Interviewer: Which surface does this nanobody cover on the macrophage migration inhibitory factor homolog from Lineus longissimus?

Target: MPVLTIKTNVEASKIPEGFKEETVALLSEILKEAQEGVFVIVDFNPDTTFGGEHNPCALCALESVGMFQTSHVPPEEIERVLGPHLCSKLGLEMDRMSILYNGRLLESNGKNNHKFSGNFGVS

Starting nanobody: EVQLVESGGGLVQPGGSLRLSCAASGRTSSTFQKGWYRQAPGKGRELVAGINVLGDRIGYADSVKGRFTISRDNAKNTLYLQMNSLRPEDTAVYYCAFLALDIGDTTVNIRYYWGQGTLVTVSS

Designer: A largely hydrophobic patch of strands and loops, including target M1, F39, I41 and V65 through F68, with charged residues around it. Numbering runs sequentially along each chain, not by an antibody scheme. Every structure and outcome here is computed, with no experimental check.

Interviewer: Binder Q33, in CDR1, lies against target G66, M67 and F68 and hydrogen bonds to the M67 backbone. Would Q33E change predicted binding?

Designer: Yes, it strengthens it, and this mutant becomes the parent sequence. Glutamate keeps those contacts while the pose shifts, bringing binder L47 onto target F116. The contacts don't explain why the charge helps.

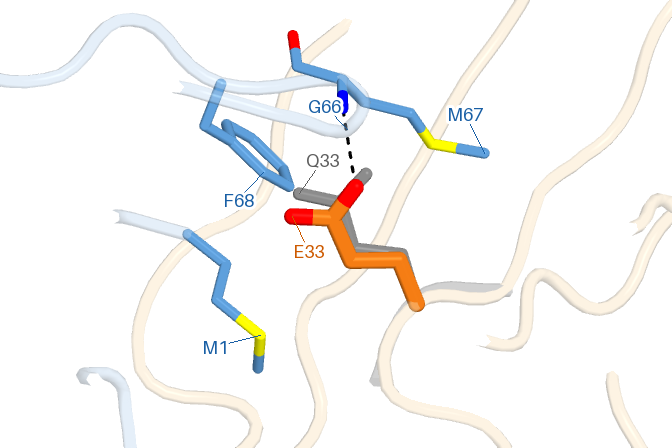
Q33E near target M1 and G66 to F68, with the old binder overlaid on the new pose, old side chain gray, new orange and target residues blue. Dashes in these pictures mark polar contacts in a single prediction; a bond that most other predictions lack is treated as absent in the text.

Interviewer: In CDR3, T106 grazes target K7, I110 touches target V65, and Y112 packs and hydrogen bonds with target K111. Do T106S, I110Y and Y112D make a better or worse binder?

Designer: A worse one, as modelled. Y110 still meets target V65 and S106 only brushes the surface, while D112 finds no steady partner. Losing the hold on target K111 may be the cost.

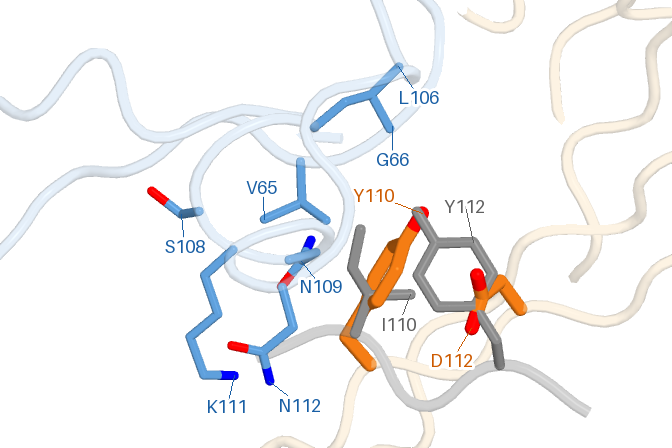
I110Y and Y112D near target V65, L106 and K111.

Interviewer: In CDR2, N52 rests on target F68 and L54 on target E36. Do N52K and L54A bring stronger binding?

Designer: No, predicted binding matches the parent sequence, which stays. Both contacts survive, and K52 forms a salt bridge with target E33. Binder R57 loses its own bridge to that residue, so the exchange may cancel out.

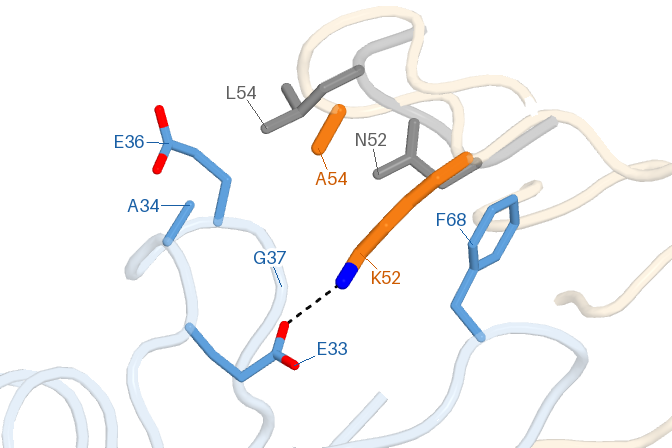
N52K and L54A near target E33, E36 and F68.

Interviewer: Binder F32 covers target M1, V65 and G66, G35 grazes target M67, L99 packs against it, and I110 meets target V65. Say whether F32Y, G35A, L99I and I110Y raise binding.

Designer: They don't; predicted binding falls. A35 and I99 touch target M67, and Y110 hydrogen bonds to the target's V65 and G66 backbone. But Y32 has no steady contact, which may outweigh those gains.

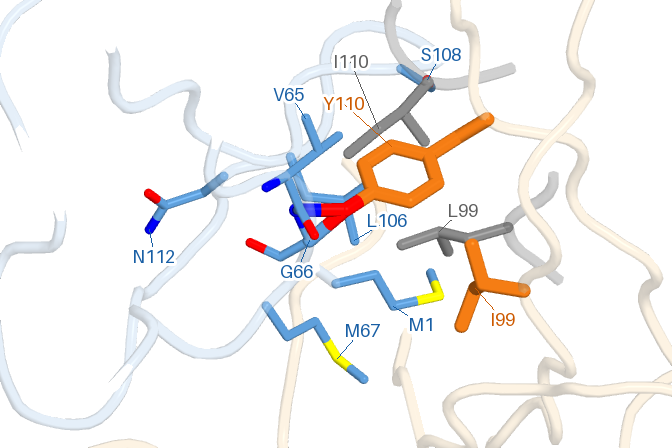
I110Y and L99I near target M1 and V65 to M67.

Interviewer: Binder G50 skims target M67, F68 and F116, I103 sits on target F39 and I41, and D105 makes a backbone hydrogen bond with target K7. Do G50S, I103V and D105E reduce affinity?

Designer: Yes, in the prediction. S50 presses on target M67 and F68, the shorter V103 loses target F39, and E105 gives up the hydrogen bond. Any of these could contribute.

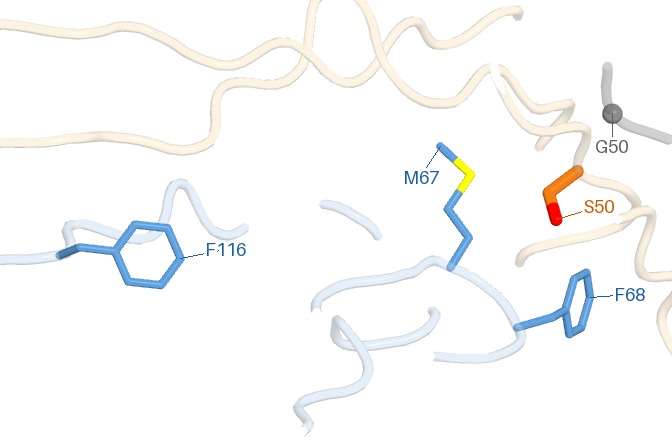
G50S near target M67, F68 and F116.

Interviewer: Binder G59 lightly touches target F68 and F116. Would G59I alter binding?

Designer: Yes, it is expected to weaken. Isoleucine reaches target F68, but the pose moves and the contacts with target F116 and K111 go. A branched side chain probably crowds this spot.

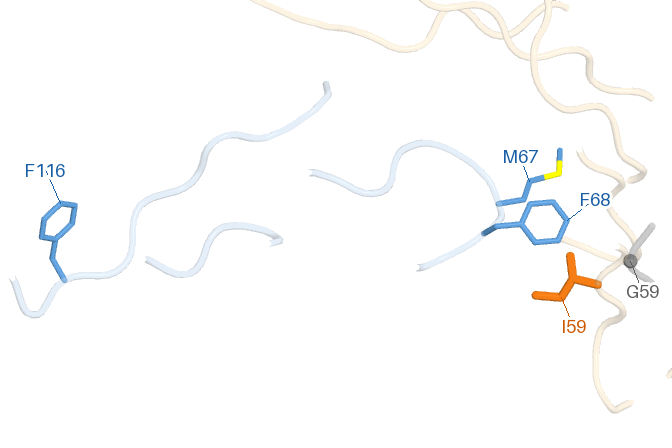
G59I near target M67, F68 and F116.

Interviewer: Binder N52, T106, I110 and Y112 still meet target F68, K7, V65 and K111, respectively. Better or worse with N52K, T106S, I110Y and Y112D together?

Designer: Better, by prediction, and all four carry forward. In a shifted pose, K52 bridges to target E33 and hydrogen bonds to the target's F68 backbone. Y110 bonds to the target's M1 backbone, D112 meets target L106, and S106 has no steady partner. The three CDR3 replacements fare worse without the lysine, so it probably anchors a pose that suits them.

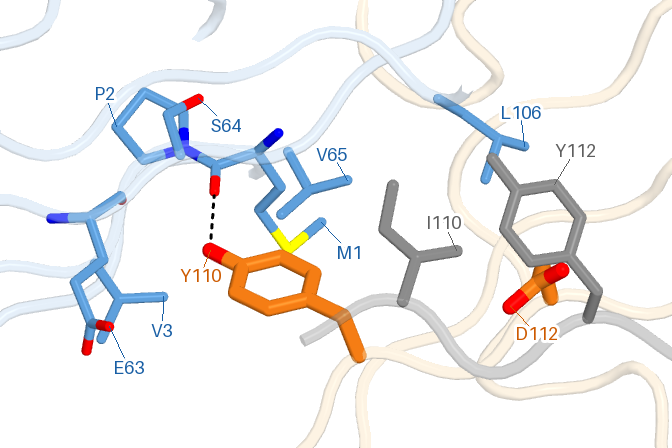
I110Y and Y112D near target M1, S64, V65 and L106.

Interviewer: In CDR3, L101 touches target M1 and F39, while R111 has no steady contact. Do L101I and R111T bring stronger binding?

Designer: Yes, stronger binding is predicted, and both are kept. I101 retains only target M1, T111 remains unengaged, and binder S106 settles on target D43. The contacts offer no clear reason for the gain.

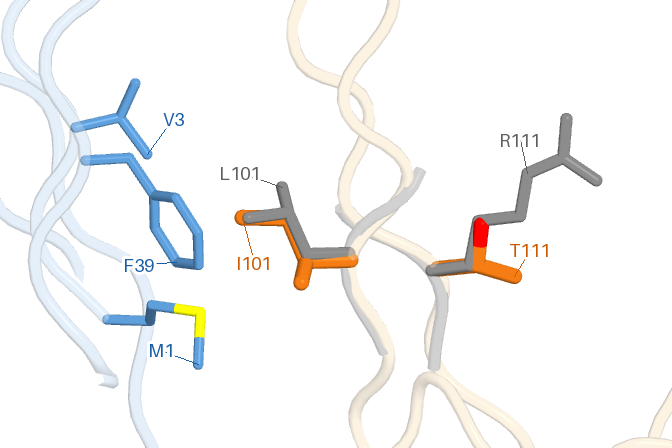
L101I and R111T with target M1, V3 and F39.

Interviewer: Binder K52 lies along target F68 and T70, hydrogen bonding to the F68 backbone. Say whether reverting it, K52N, raises binding.

Designer: It doesn't; predicted binding drops sharply, and no reliable pose emerges. This lone replacement shows how much the parent sequence depends on lysine, presumably for its reach and its charge near target E33.

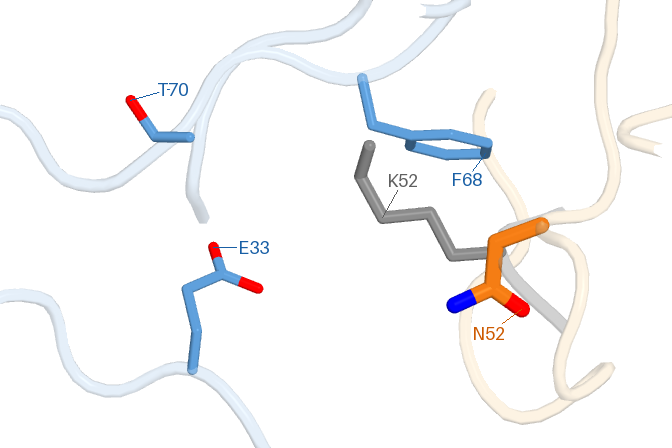
K52N with target E33, F68 and T70.

Interviewer: Binder A97 and F98 graze target M67, V108 touches target V3, and Y110 holds target V65 and the M1 backbone. Do A97M, F98L, V108N and Y110V reduce affinity?

Designer: Yes, greatly, as computed. M97 adds little, L98 loses contact, and polar N108 leaves target V3. V110 keeps target V65 but has no hydroxyl to offer M1. The blame can't be divided.

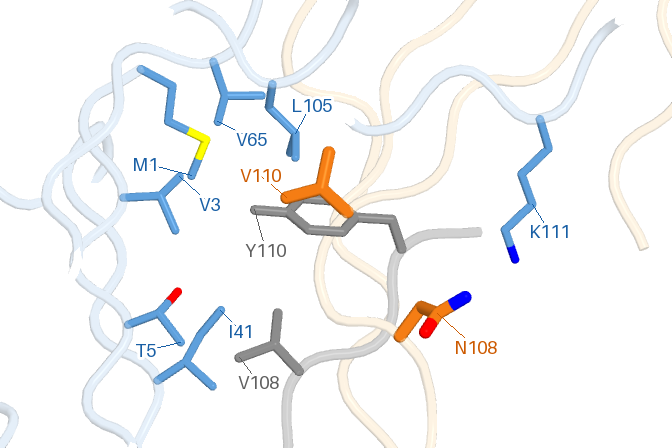
Y110V and V108N near target M1, V3 and V65.

Interviewer: Binder F32 rests on target M1, G59 skims target F68, and D112 meets target L106. Would F32R, G59V and D112N make a difference?

Designer: Yes, predicted binding is far weaker. R32 stays on target M1, V59 presses on target F68, and N112 moves to target M67, which binder E33 and L47 stop packing against. Bulk at 59 may again disturb the fit, though it isn't isolated here.

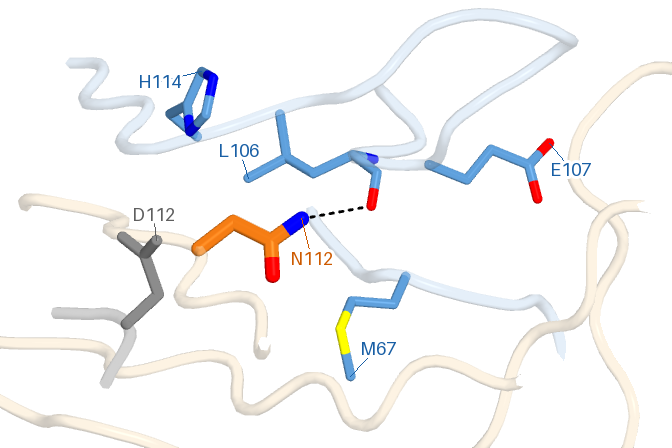
D112N near target M67, L106 and E107.

Interviewer: Binder F32 and Y110 share target M1, K52 grips target F68 and T70, and I58 grazes F68. Better or worse with F32T, K52Q, I58T and Y110L?

Designer: Far worse, in the model. T32 and T58 make only glancing contact. Q52 and L110 still touch target F68 and V65, respectively, but both backbone hydrogen bonds vanish, suggesting that packing alone is insufficient there.

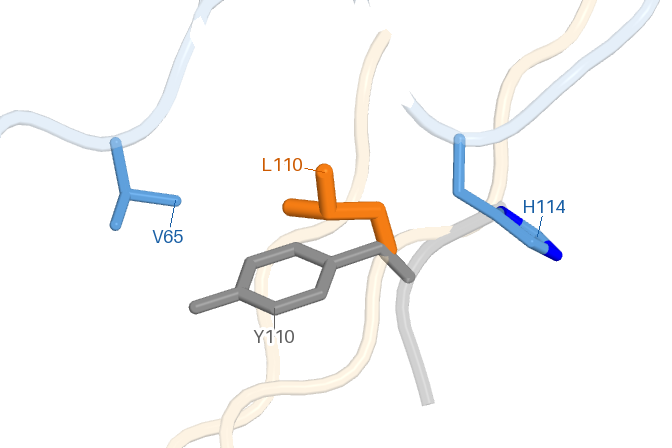
Y110L near target V65 and H114, with the old binder overlaid on the new pose.

Interviewer: Binder L54 touches target E36, D105 brushes target I41, and N109 has no steady partner. Do L54A, D105G and N109R bring stronger binding?

Designer: Yes, as predicted, and this mutant is the new parent sequence. Their own contacts barely change, but binder S106 gains a hydrogen bond to target D43. Glycine may let the loop settle, or the added net positive charge may suit nearby target acids.

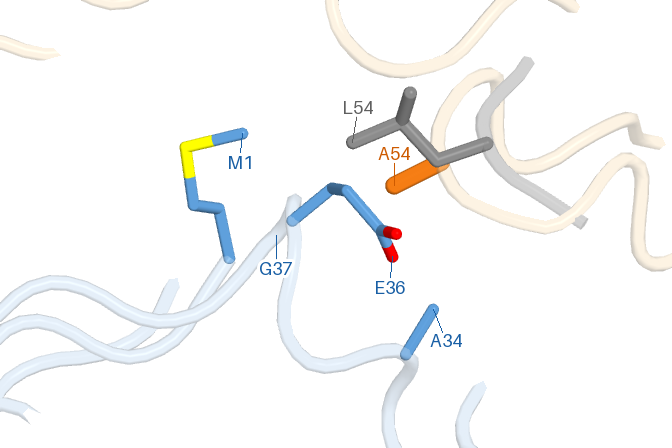
L54A near target A34, E36 and G37.

Interviewer: Binder R57 hydrogen bonds to the target's K32 backbone and touches target T70, while Y110 holds target M1, S64 and V65. Say whether R57H and Y110M raise binding.

Designer: They don't; the prediction is much lower. H57 only skims target F68, and M110 keeps just target V65. Both lose their backbone hydrogen bonds, as does binder K52, which probably loosens the interface.

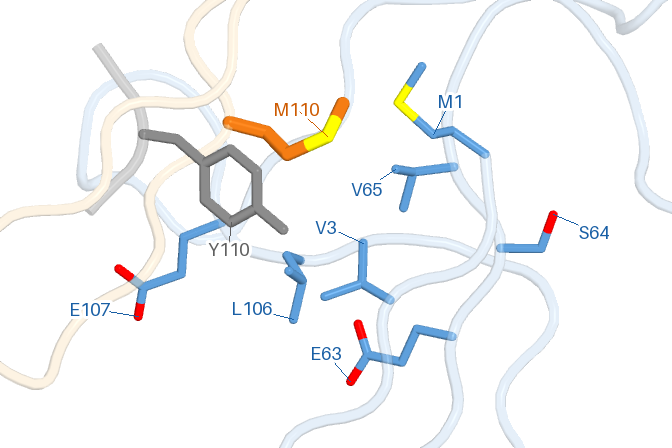
Y110M near target M1, S64 and V65.

Interviewer: Binder F32 and Y110 contact target M1, L99 covers target V65 and G66, and D112 meets target L106. Do F32L, L99I, Y110H and D112N reduce affinity?

Designer: Yes, the predicted loss is large. With no dependable pose, there are no new contacts to read. Shrinking both aromatic side chains around target M1 is one possible cause.

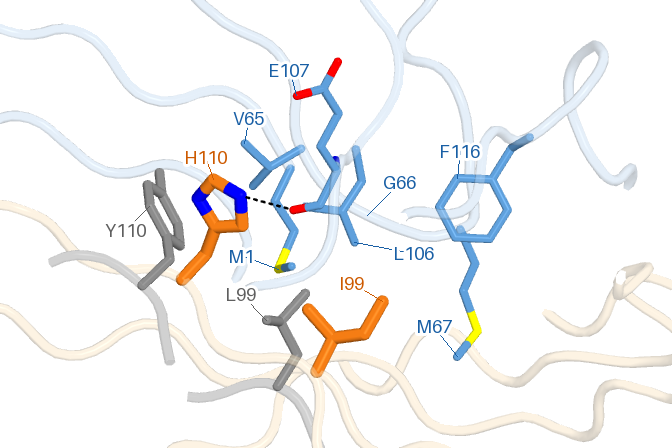
Y110H and L99I with target M1, V65 and G66.

Interviewer: Binder I58 and G59 graze target F68, and I103 sits on target F39. Would I58P, G59H and I103N change binding?

Designer: Yes, it is predicted to be much weaker, again without a trustworthy pose. Proline could distort the strand, histidine could crowd target F68, and asparagine is a poor partner for the ring of target F39.

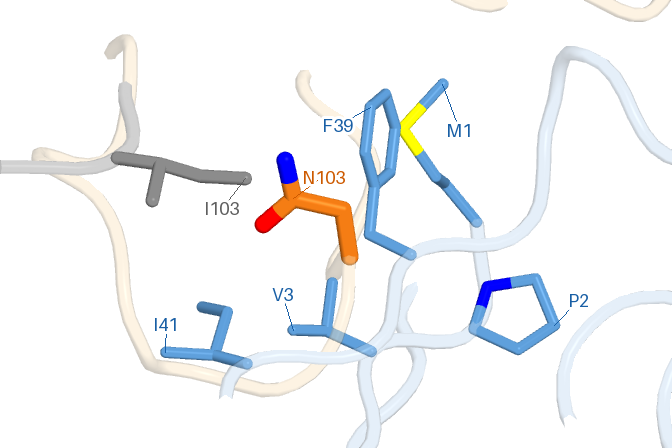
I103N near target F39 and I41, with the mutant overlaid on the earlier design's pose.

Interviewer: Binder A97 brushes target M67, and L99 covers target V65 and G66. Better or worse with A97L and L99V?

Designer: Far worse, as modelled. L97 packs against target M67, while V99 trades its partners for target L106, which binder D112 and W114 lose. Moving bulk between these positions seems to spoil the fit.

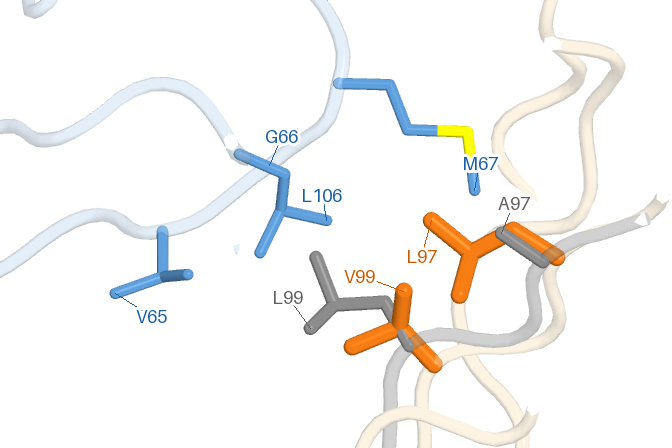
L99V and A97L near target V65 to M67 and L106.

Interviewer: Binder F32 and I101 touch target M1, R57 holds target T70 and the K32 backbone, and D112 meets target L106. Do F32M, R57V, I101M and D112W bring stronger binding?

Designer: No, predicted binding weakens greatly. Both methionines reach target F39 as well as M1, and W112 lands on target G66 and M67. However, the pose shifts and V57 loses the hydrogen bond. The extra hydrophobic contact apparently can't compensate.

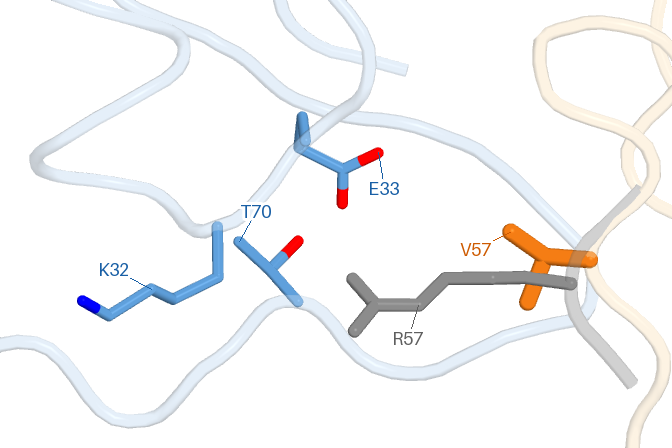
R57V near target K32, E33 and T70.

Interviewer: Which design is best overall?

Designer: The parent sequence carrying Q33E, N52K, L54A, L101I, D105G, T106S, N109R, I110Y, R111T and Y112D. It is predicted to bind far better than the start, with a confidently modelled interface.

Final nanobody: EVQLVESGGGLVQPGGSLRLSCAASGRTSSTFEKGWYRQAPGKGRELVAGIKVAGDRIGYADSVKGRFTISRDNAKNTLYLQMNSLRPEDTAVYYCAFLAIDIGGSTVRYTDYWGQGTLVTVSS

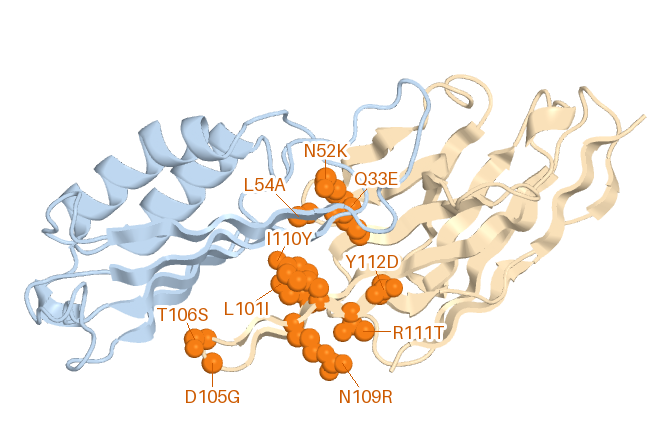
The whole final complex, with the target pale blue, the binder pale orange and side chains that differ from the start as orange spheres.

Interviewer: What does this target want from a binder?

Designer: The predictions favor hydrophobic cover held in place by polar anchors. Binder F32 and I101 cover target M1, L99 covers target V65 and G66, and I103 and V108 meet target F39 and V3. Framework Y37, L47 and W114 cover target M67, F68 and L106.

For anchors, they favor long, positive side chains at binder 52 and 57, reaching target E33 and the F68 and K32 backbone. Glutamate at binder 33 and tyrosine at 110 bond to the target's M67 and M1 backbone, and serine at 106 to target D43. The evidence is clearest for K52 and E33, each changed alone.

They disfavor asparagine at binder 52 in this pose, and bulk at 59. Less certainly, since the replacements come in groups, avoid enlarging binder A97, replacing F32, R57, L99 or Y110, or making 103 or 108 polar.